Q: What is the target?

A: It is a DUF4232 domain-containing protein from Saccharopolyspora, possibly just one domain of it. The site spans several strands, neighbouring loops and a helical stretch near the N-terminus. All structures and outcomes here are computed, and none is measured.

Q: The target sequence is: MTAKFRRIIVTTAVASATGLSALTAGSAVANPSDAPCTSDDINVTVTKDLAEPGEFEAFLIKYTAANPTTKCTLQGPPLKVGLYSESGPVPGVVVESDDSPGEPVIVEGSLFGISRISQRTTNPPNPVIPASVEFELPGVPDGQGAHEVAAWPAGEPIKGSAPYATPITQSAAD

The starting design, a helical minibinder of 67 residues, is: SQAERIRSSPEVQDLYAALARGELDRLDDYAEALRALPGVTELEFRDYQLSRVYILRHFLRRDARDR

Modelled complex:
């Protein structure tokens, strides 16, 4: 009943995300895993998020270790997200990446990052079906190994003109 | 899978739909329903709870600015 999810009303979650102690405690102090992930460190896959409720559709972006030795950090959303068909950019779509700092995410072994591209289901589907998505990894300067390309789930339209990309969050394989 | 357990829960789906319409006083009920799902680890619960917060916040704020 109360706004116990005060963090959803924003300020608490933002304060926790910027509370830098999690950032420094999680990575810088104890080990060499502090380096930002580059495209050589990770594999990126995109699937339709089947857990998403009916009010929103989401496409799940997974950031998994590419090598047994991968140990790196992601923090923030995918940036400069573009959707492409075989004939060029999907017209009329500008993906809006979140602008909060996010929380640090470790990619190593069974630990991986996850983010979502989401839109309300009531928006009209774009008649041009994406074949791929491209974006820049957060925390790495443009052109320095930040660029990713992933196949878009076959036959899945994108809805609306301004889908939203969430920050990357921590997950793990079973 | 956890995705299937979440998607197949009518209670979780109904509560998220209410939140998406702006009934934010249902947020505690939503978190409780998610936590009650069998086989969901704390990390998985946090991921789904956190991702939903980002999505709801973004679109509800956009709706408020546009209306």
């Amino acid at each position: 009943m109360t706004a116990k999810f005060r963090r959803i009303i924003v300020t608490t979650a933002v304060a926790s995300a910027t509370g830098l102690s999690a950032l420094t405690a999680g990575s810088a102090v104890a080990n060499p895993s502090d380096a930002p992930c580059t495209s050589d460190d990770i594999n990126v896959t995109v699937t339709k998020d089947l857990a998403e409720p009916g009010e929103f559709e989401a496409f799940l972006i997974k950031y998994t270790a590419a090598n047994p030795t991968t140990k790196c950090t992601l923090q923030g959303p995918p940036l400069k997200v573009g959707l492409y068909s075989e004939s060029g950019p999907v017209p009329g779509v500008v993906v809006e990446s979140d602008d909060s700092p996010g929380e640090p995410v470790i990619v190593e072994g069974s630990l991986f990052g996850i983010s979502r591209i989401s839109q309300r289901t009531t928006n009209p589907p774009n008649p041009v079906i994406p074949a791929s998505v491209e974006f820049e990894l957060p925390g790495v300067p443009d052109g320095q190994g930040a660029h990713e390309v992933a196949a878009w789930p076959a036959g899945e339209p994108i809805k609306g003109s301004a889908p939203y990309a969430t920050p990357i969050t921590q997950s793990a394989a079973d | 899978s956890q995705a299937e357990r979440i998607r197949s829960s009518p209670e979780v789906q109904d509560l998220y739909a209410a939140l998406a319409r702006g009934e934010l006083d249902r947020l505690d009920d939503y978190a409780e329903a998610l936590r009650a799902l069998p086989g969901v680890t704390e990390l998985e619960f946090r991921d789904y709870q956190l991702s939903r917060v980002y999505i709801l916040r973004h679109f509800l704020r956009r709706d408020a600015r546009d209306r």

Each round changes the best binder so far, the working design, and is compared with it. What does Y54M/L60A do?

A: It is predicted to be harmless but brings no gain, so it is not kept. Binder Tyr54 lies against target Tyr164, Thr166 and Pro167. The slimmer methionine retains the latter two in a shifted pose. Binder position 60 makes no lasting contact either way.

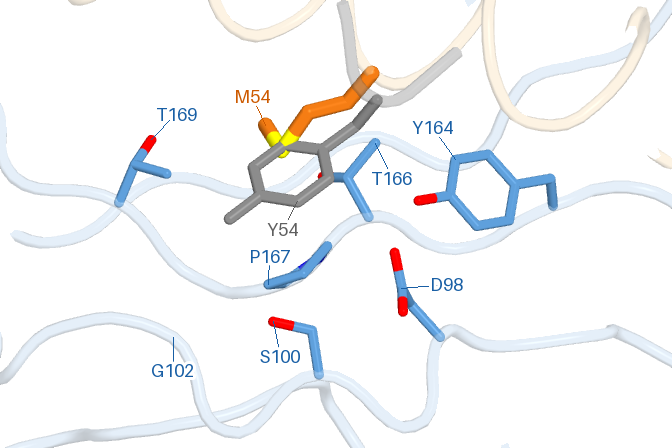
Y54M near target Tyr164, Thr166 and Pro167, with the old side chain gray, the new one orange and the target blue. Only one of the repeated predictions is pictured each time, with dashes for its possible hydrogen bonds; some don't hold up in repeat predictions, and the text doesn't count them.

Q: And R7W/H58M?

A: Predicted affinity decreases sharply, and the binder cannot be placed reliably. Its Arg7 hydrogen-bonds to the backbone of target Leu50, and its His58 rests on target Glu96 and Tyr164. Losing either polar side chain could be responsible.

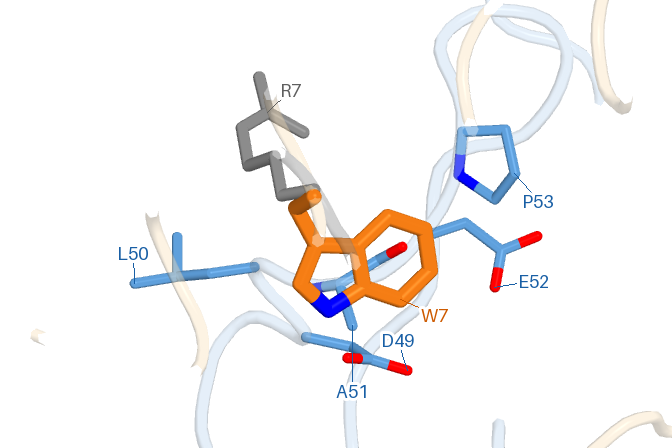
R7W, overlaid on the earlier pose, near target Leu50 and Ala51.

Q: How does E44L/D63L fare?

A: It ranks far lower, with an uncertain pose. Removing binder Glu44 should ease repulsion from target Asp174, but leucine cannot replace binder Asp63's salt bridge to target Arg120, which may matter more.

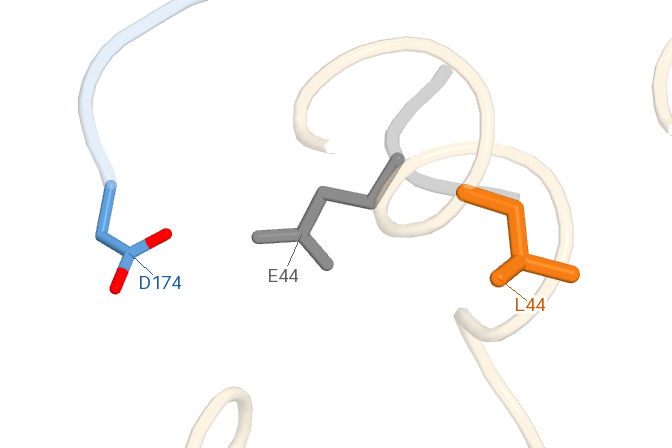
E44L, overlaid on the earlier pose, near target Asp174.

Q: What about Y16F/Y54K?

A: The rank is about the same, and the working design stays. The pose shifts, and binder Phe16, lacking a hydroxyl, loses the hydrogen bond to target Glu52. Binder Lys54 gains a salt bridge to target Asp98, perhaps compensating.

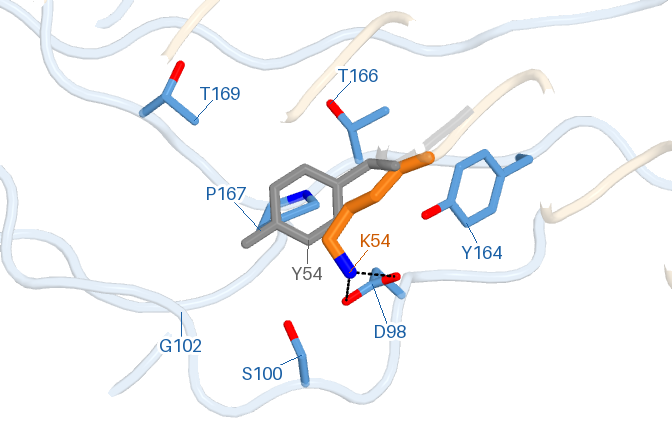
Y54K near target Asp98, Tyr164 and Pro167.

Q: What follows from E44R/R62I?

A: It is predicted to be very harmful, leaving no dependable pose. Binder Arg44 could complement target Asp174, but isoleucine cannot reproduce binder Arg62's salt bridge to target Glu96 or its hydrogen bond to the target's Ala162 backbone. That loss is the likelier cause.

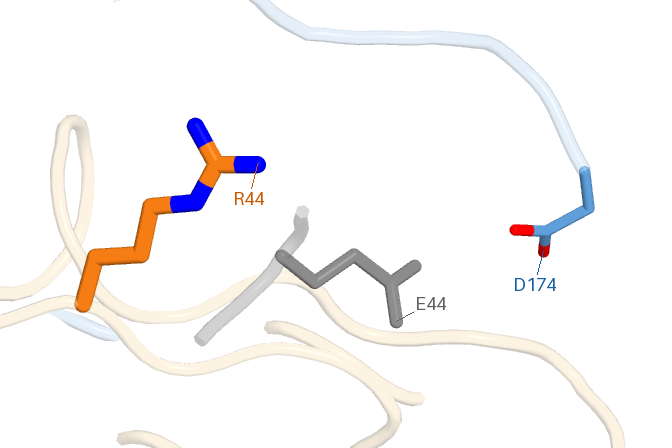
E44R, overlaid on the earlier pose, near target Asp174.

Q: What does A20E do?

A: It ranks higher and becomes the working design. Local contacts do not explain this: binder Ala20 nestles against target Glu55 and Phe56, whereas the glutamate sits near Glu55's like charge. The benefit may come from a shifted pose, in which binder Asp47 trades its salt bridge with target Arg116 for a backbone hydrogen bond and also bonds to target Ser171.

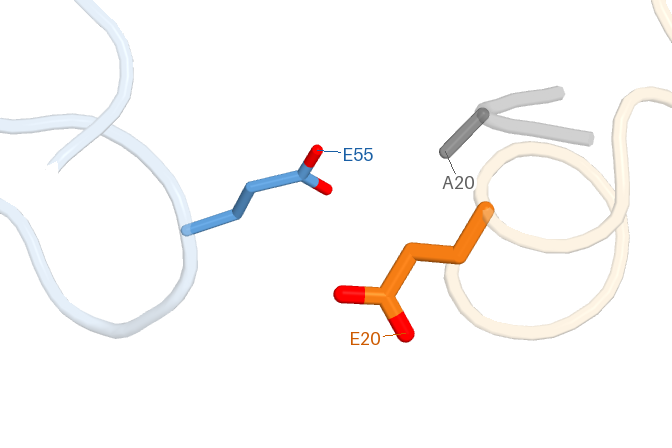
A20E near target Glu55, with the old binder overlaid on the new pose.

Q: And H58P?

A: This is expected to reduce affinity greatly, and no reliable pose emerges. Binder His58 now hydrogen-bonds to target Glu96 and leans on target Tyr164. Proline cannot donate that bond and probably distorts the binder's main contact helix.

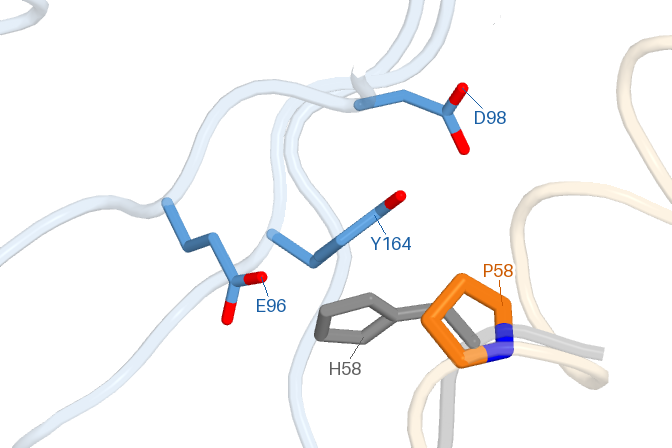
H58P near target Glu96, Asp98 and Tyr164.

Q: How does Y48W/L56Q compare?

A: It ranks lower. The larger binder Trp48 reaches beyond target Ala51 to Glu52 and Arg116, while binder Gln56 puts a polar group against target Phe56, where leucine seems better suited. The pose shifts and binder Asp47 loses both hydrogen bonds, so broader contact at one spot need not help.

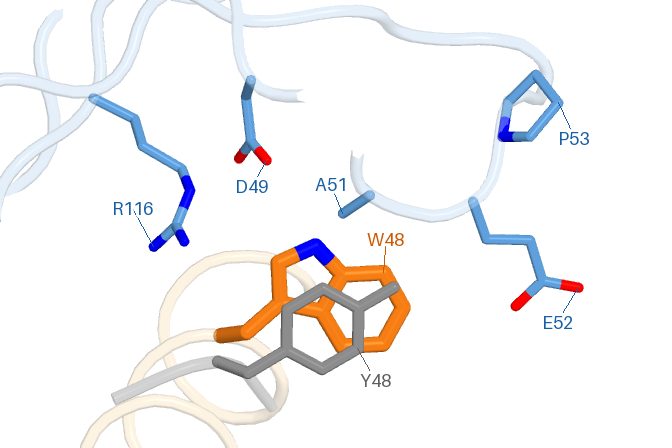
Y48W near target Ala51, Glu52 and Arg116.

Q: What happens with S51D/F59M?

A: Predicted affinity decreases steeply, and the placement becomes doubtful. Binder Ser51 hydrogen-bonds to target Arg116, and binder Phe59 sits against target Phe56, Ser118, Gln119 and Tyr164. Aspartate may fit poorly despite its complementary charge, or methionine may miss the ring's broad packing.

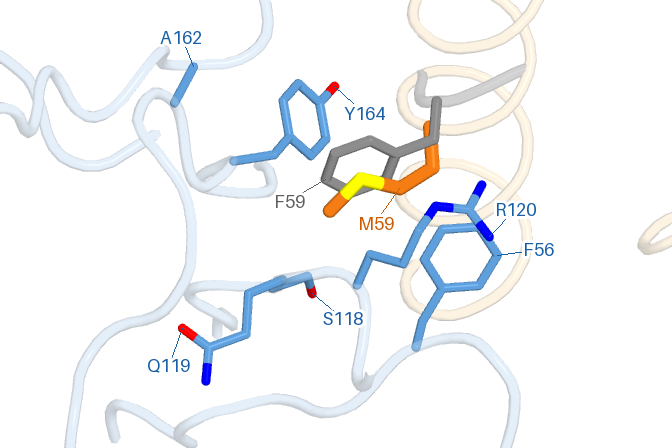
F59M near target Phe56, Ser118, Gln119 and Tyr164.

Q: And R46E/I55R?

A: The pair ranks far lower, without a trustworthy pose. Binder Arg46 only grazes the target, but binder Ile55 fits among target Phe56, Ser118, Tyr164 and Thr166. Burying a long, charged arginine there is the more plausible problem.

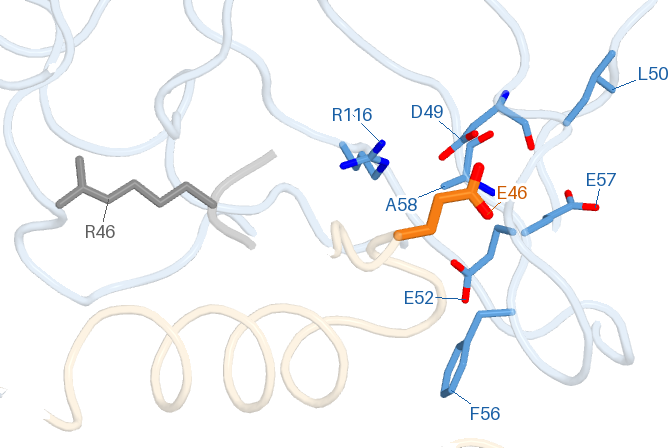
R46E, overlaid on the earlier pose, near target Asp49, Glu52 and Arg116.

Q: What does Y16F/L43I do?

A: It is predicted to be very harmful, and the pose is unresolved. Binder Tyr16 just brushes target Glu55, as binder Leu43 does target Ser171 and Ala172. Such faint contacts do not explain the drop.

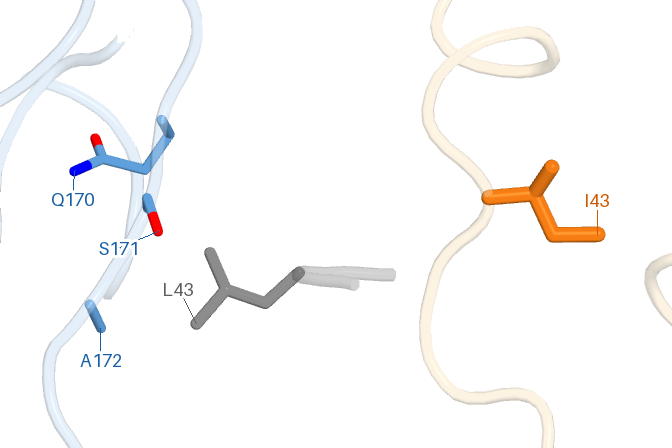
L43I, overlaid on the earlier pose, near target Gln170, Ser171 and Ala172.

Q: And Y16F/L43R?

A: Predicted affinity increases, and both changes are carried forward. In a shifted pose, binder Phe16 settles against target Glu55 and binder Arg43 forms a salt bridge with target Asp174. Only position 43 differs from the previous round, so arginine is favored over isoleucine there, probably for its charge.

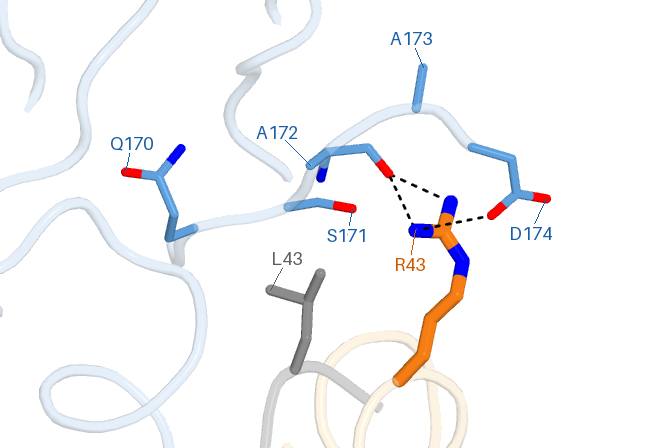
L43R near target Ser171, Ala172 and Asp174.

Q: What about the reversal E20A?

A: It is predicted to be harmless, with no gain, so Glu20 stays in the binder. That glutamate now pairs with target Arg120, while alanine makes no stable contact. The bridge appears dispensable: a change's value can depend on the pose around it.

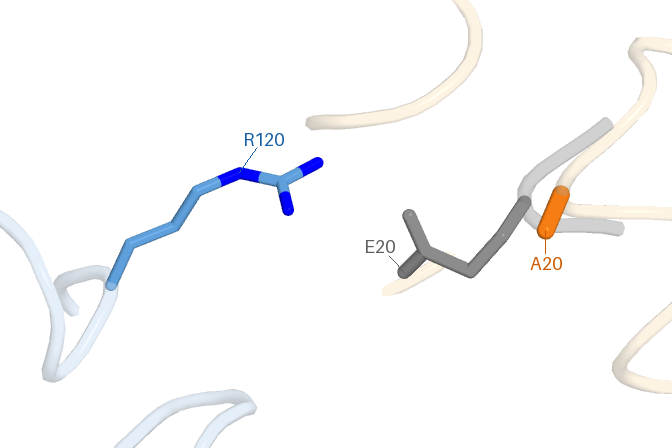
E20A near target Arg120.

Q: How does R57D/D63E fare?

A: It is expected to enhance affinity and becomes the working design. Binder position 57 gives up a salt bridge to target Asp98 and only skims target Met1 and Phe5. The longer binder Glu63 keeps the bridge to target Arg120, and binder Arg46 gains a hydrogen bond to the target's Gln170 backbone. Neither change can be credited alone.

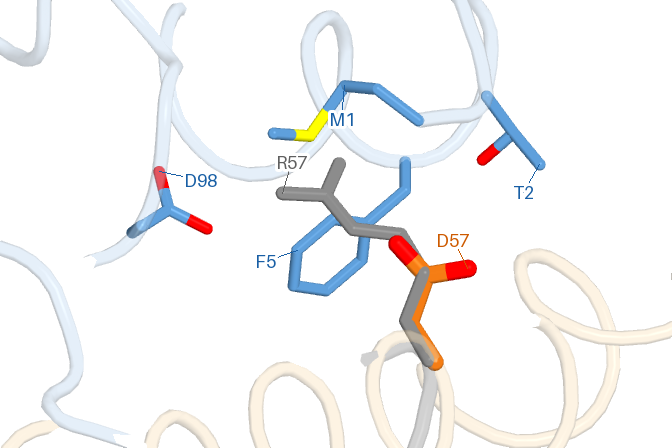
R57D near target Met1, Phe5 and Asp98.

Q: What comes of D28E/R52K?

A: It ranks lower. Binder Asp28 touches target Lys4, Phe5 and Ile8 and hydrogen-bonds to the Phe5 backbone. Glutamate loses all of this, perhaps by being too long. Binder position 52 swaps contact with target Leu50 for a salt bridge to target Glu52, which apparently does not compensate.

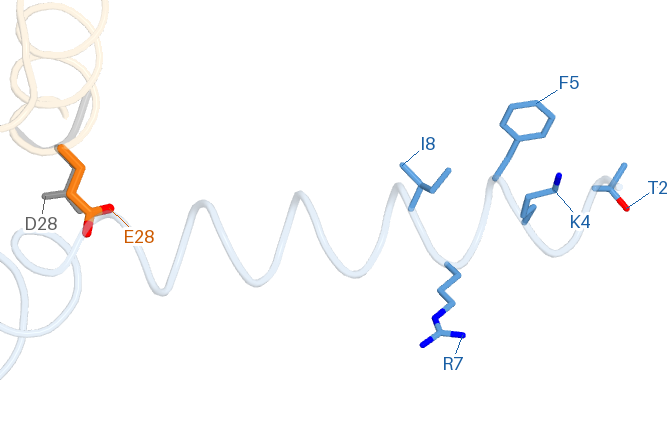
D28E near target Lys4, Phe5 and Ile8.

Q: And L27M/R46K?

A: The pair is predicted to be helpful and is kept. Binder Met27 lies against target Phe5, as leucine does, while binder Lys46 meets target Ile8 instead of Gln170 and Ser171. Binder Tyr54 and Asp57 also engage target Arg6, the latter through a salt bridge. A better fit to the target's N-terminal stretch may explain the gain.

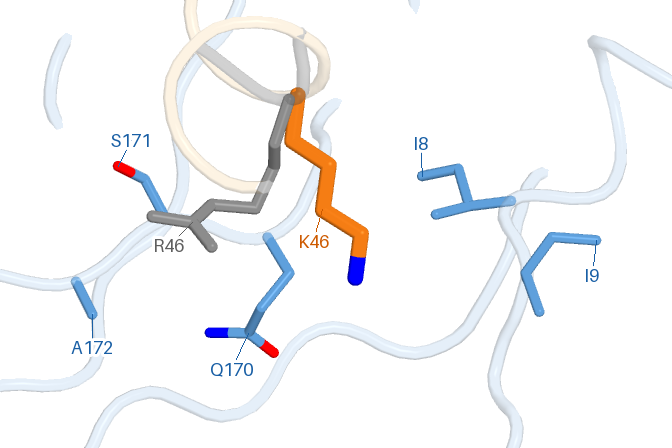
R46K near target Ile8, Gln170 and Ser171.

Q: What does Y54W/H58Y do?

A: Predicted affinity decreases greatly. Binder Tyr54 contacts target Phe5, Arg6 and Pro167 and hydrogen-bonds to the Arg6 backbone, but tryptophan keeps only Pro167. Binder Tyr58 adds a hydrogen bond to target Glu96, yet the pose shifts and binder Asp28 loses its bond to the target's Lys4 backbone. The larger rings may disrupt the N-terminal fit.

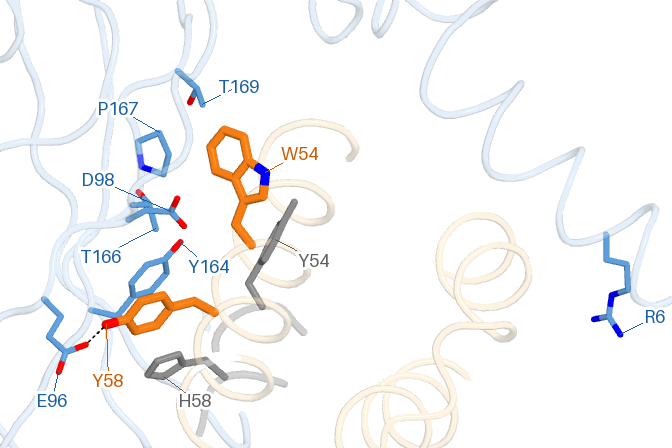
Y54W/H58Y near target Arg6, Glu96, Tyr164 and Pro167.

Q: Which design is best overall?

A: The one carrying Y16F/A20E/L27M/L43R/R46K/R57D/D63E. It ranks far higher than the start, and its predicted interface is confident.

Its sequence is: SQAERIRSSPEVQDLFAALERGELDRMDDYAEALRALPGVTEREFKDYQLSRVYILDHFLRREARDR

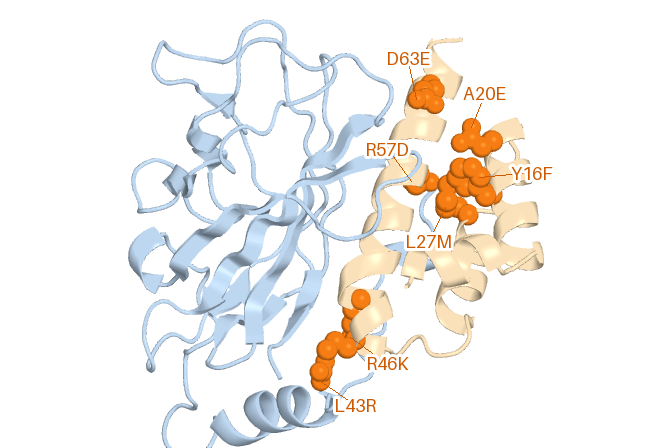
The final complex, with the target pale blue, the binder pale orange and side chains that differ from the start as orange spheres.

Q: What does this target want from a binder?

A: The predictions favor a helix with hydrophobic Ile55, Leu56 and Phe59 against target Phe56, with Ile55 and Phe59 also reaching target Tyr164. Around that core, they favor binder Arg43 facing target Asp174, Arg62 facing Glu96, and acids at 57 and 63 facing Arg6 and Arg120. Binder Asp47 and Ser51 hydrogen-bond to target Arg116, while binder Met27, the short Asp28 and Tyr54 hold the region around target Phe5.

They disfavor proline at binder position 58. With less certainty, since these changes come in pairs, they also disfavor charged or polar groups in the core, hydrophobic replacements at 62 and 63, a longer acid at 28, and larger rings at 54 and 58.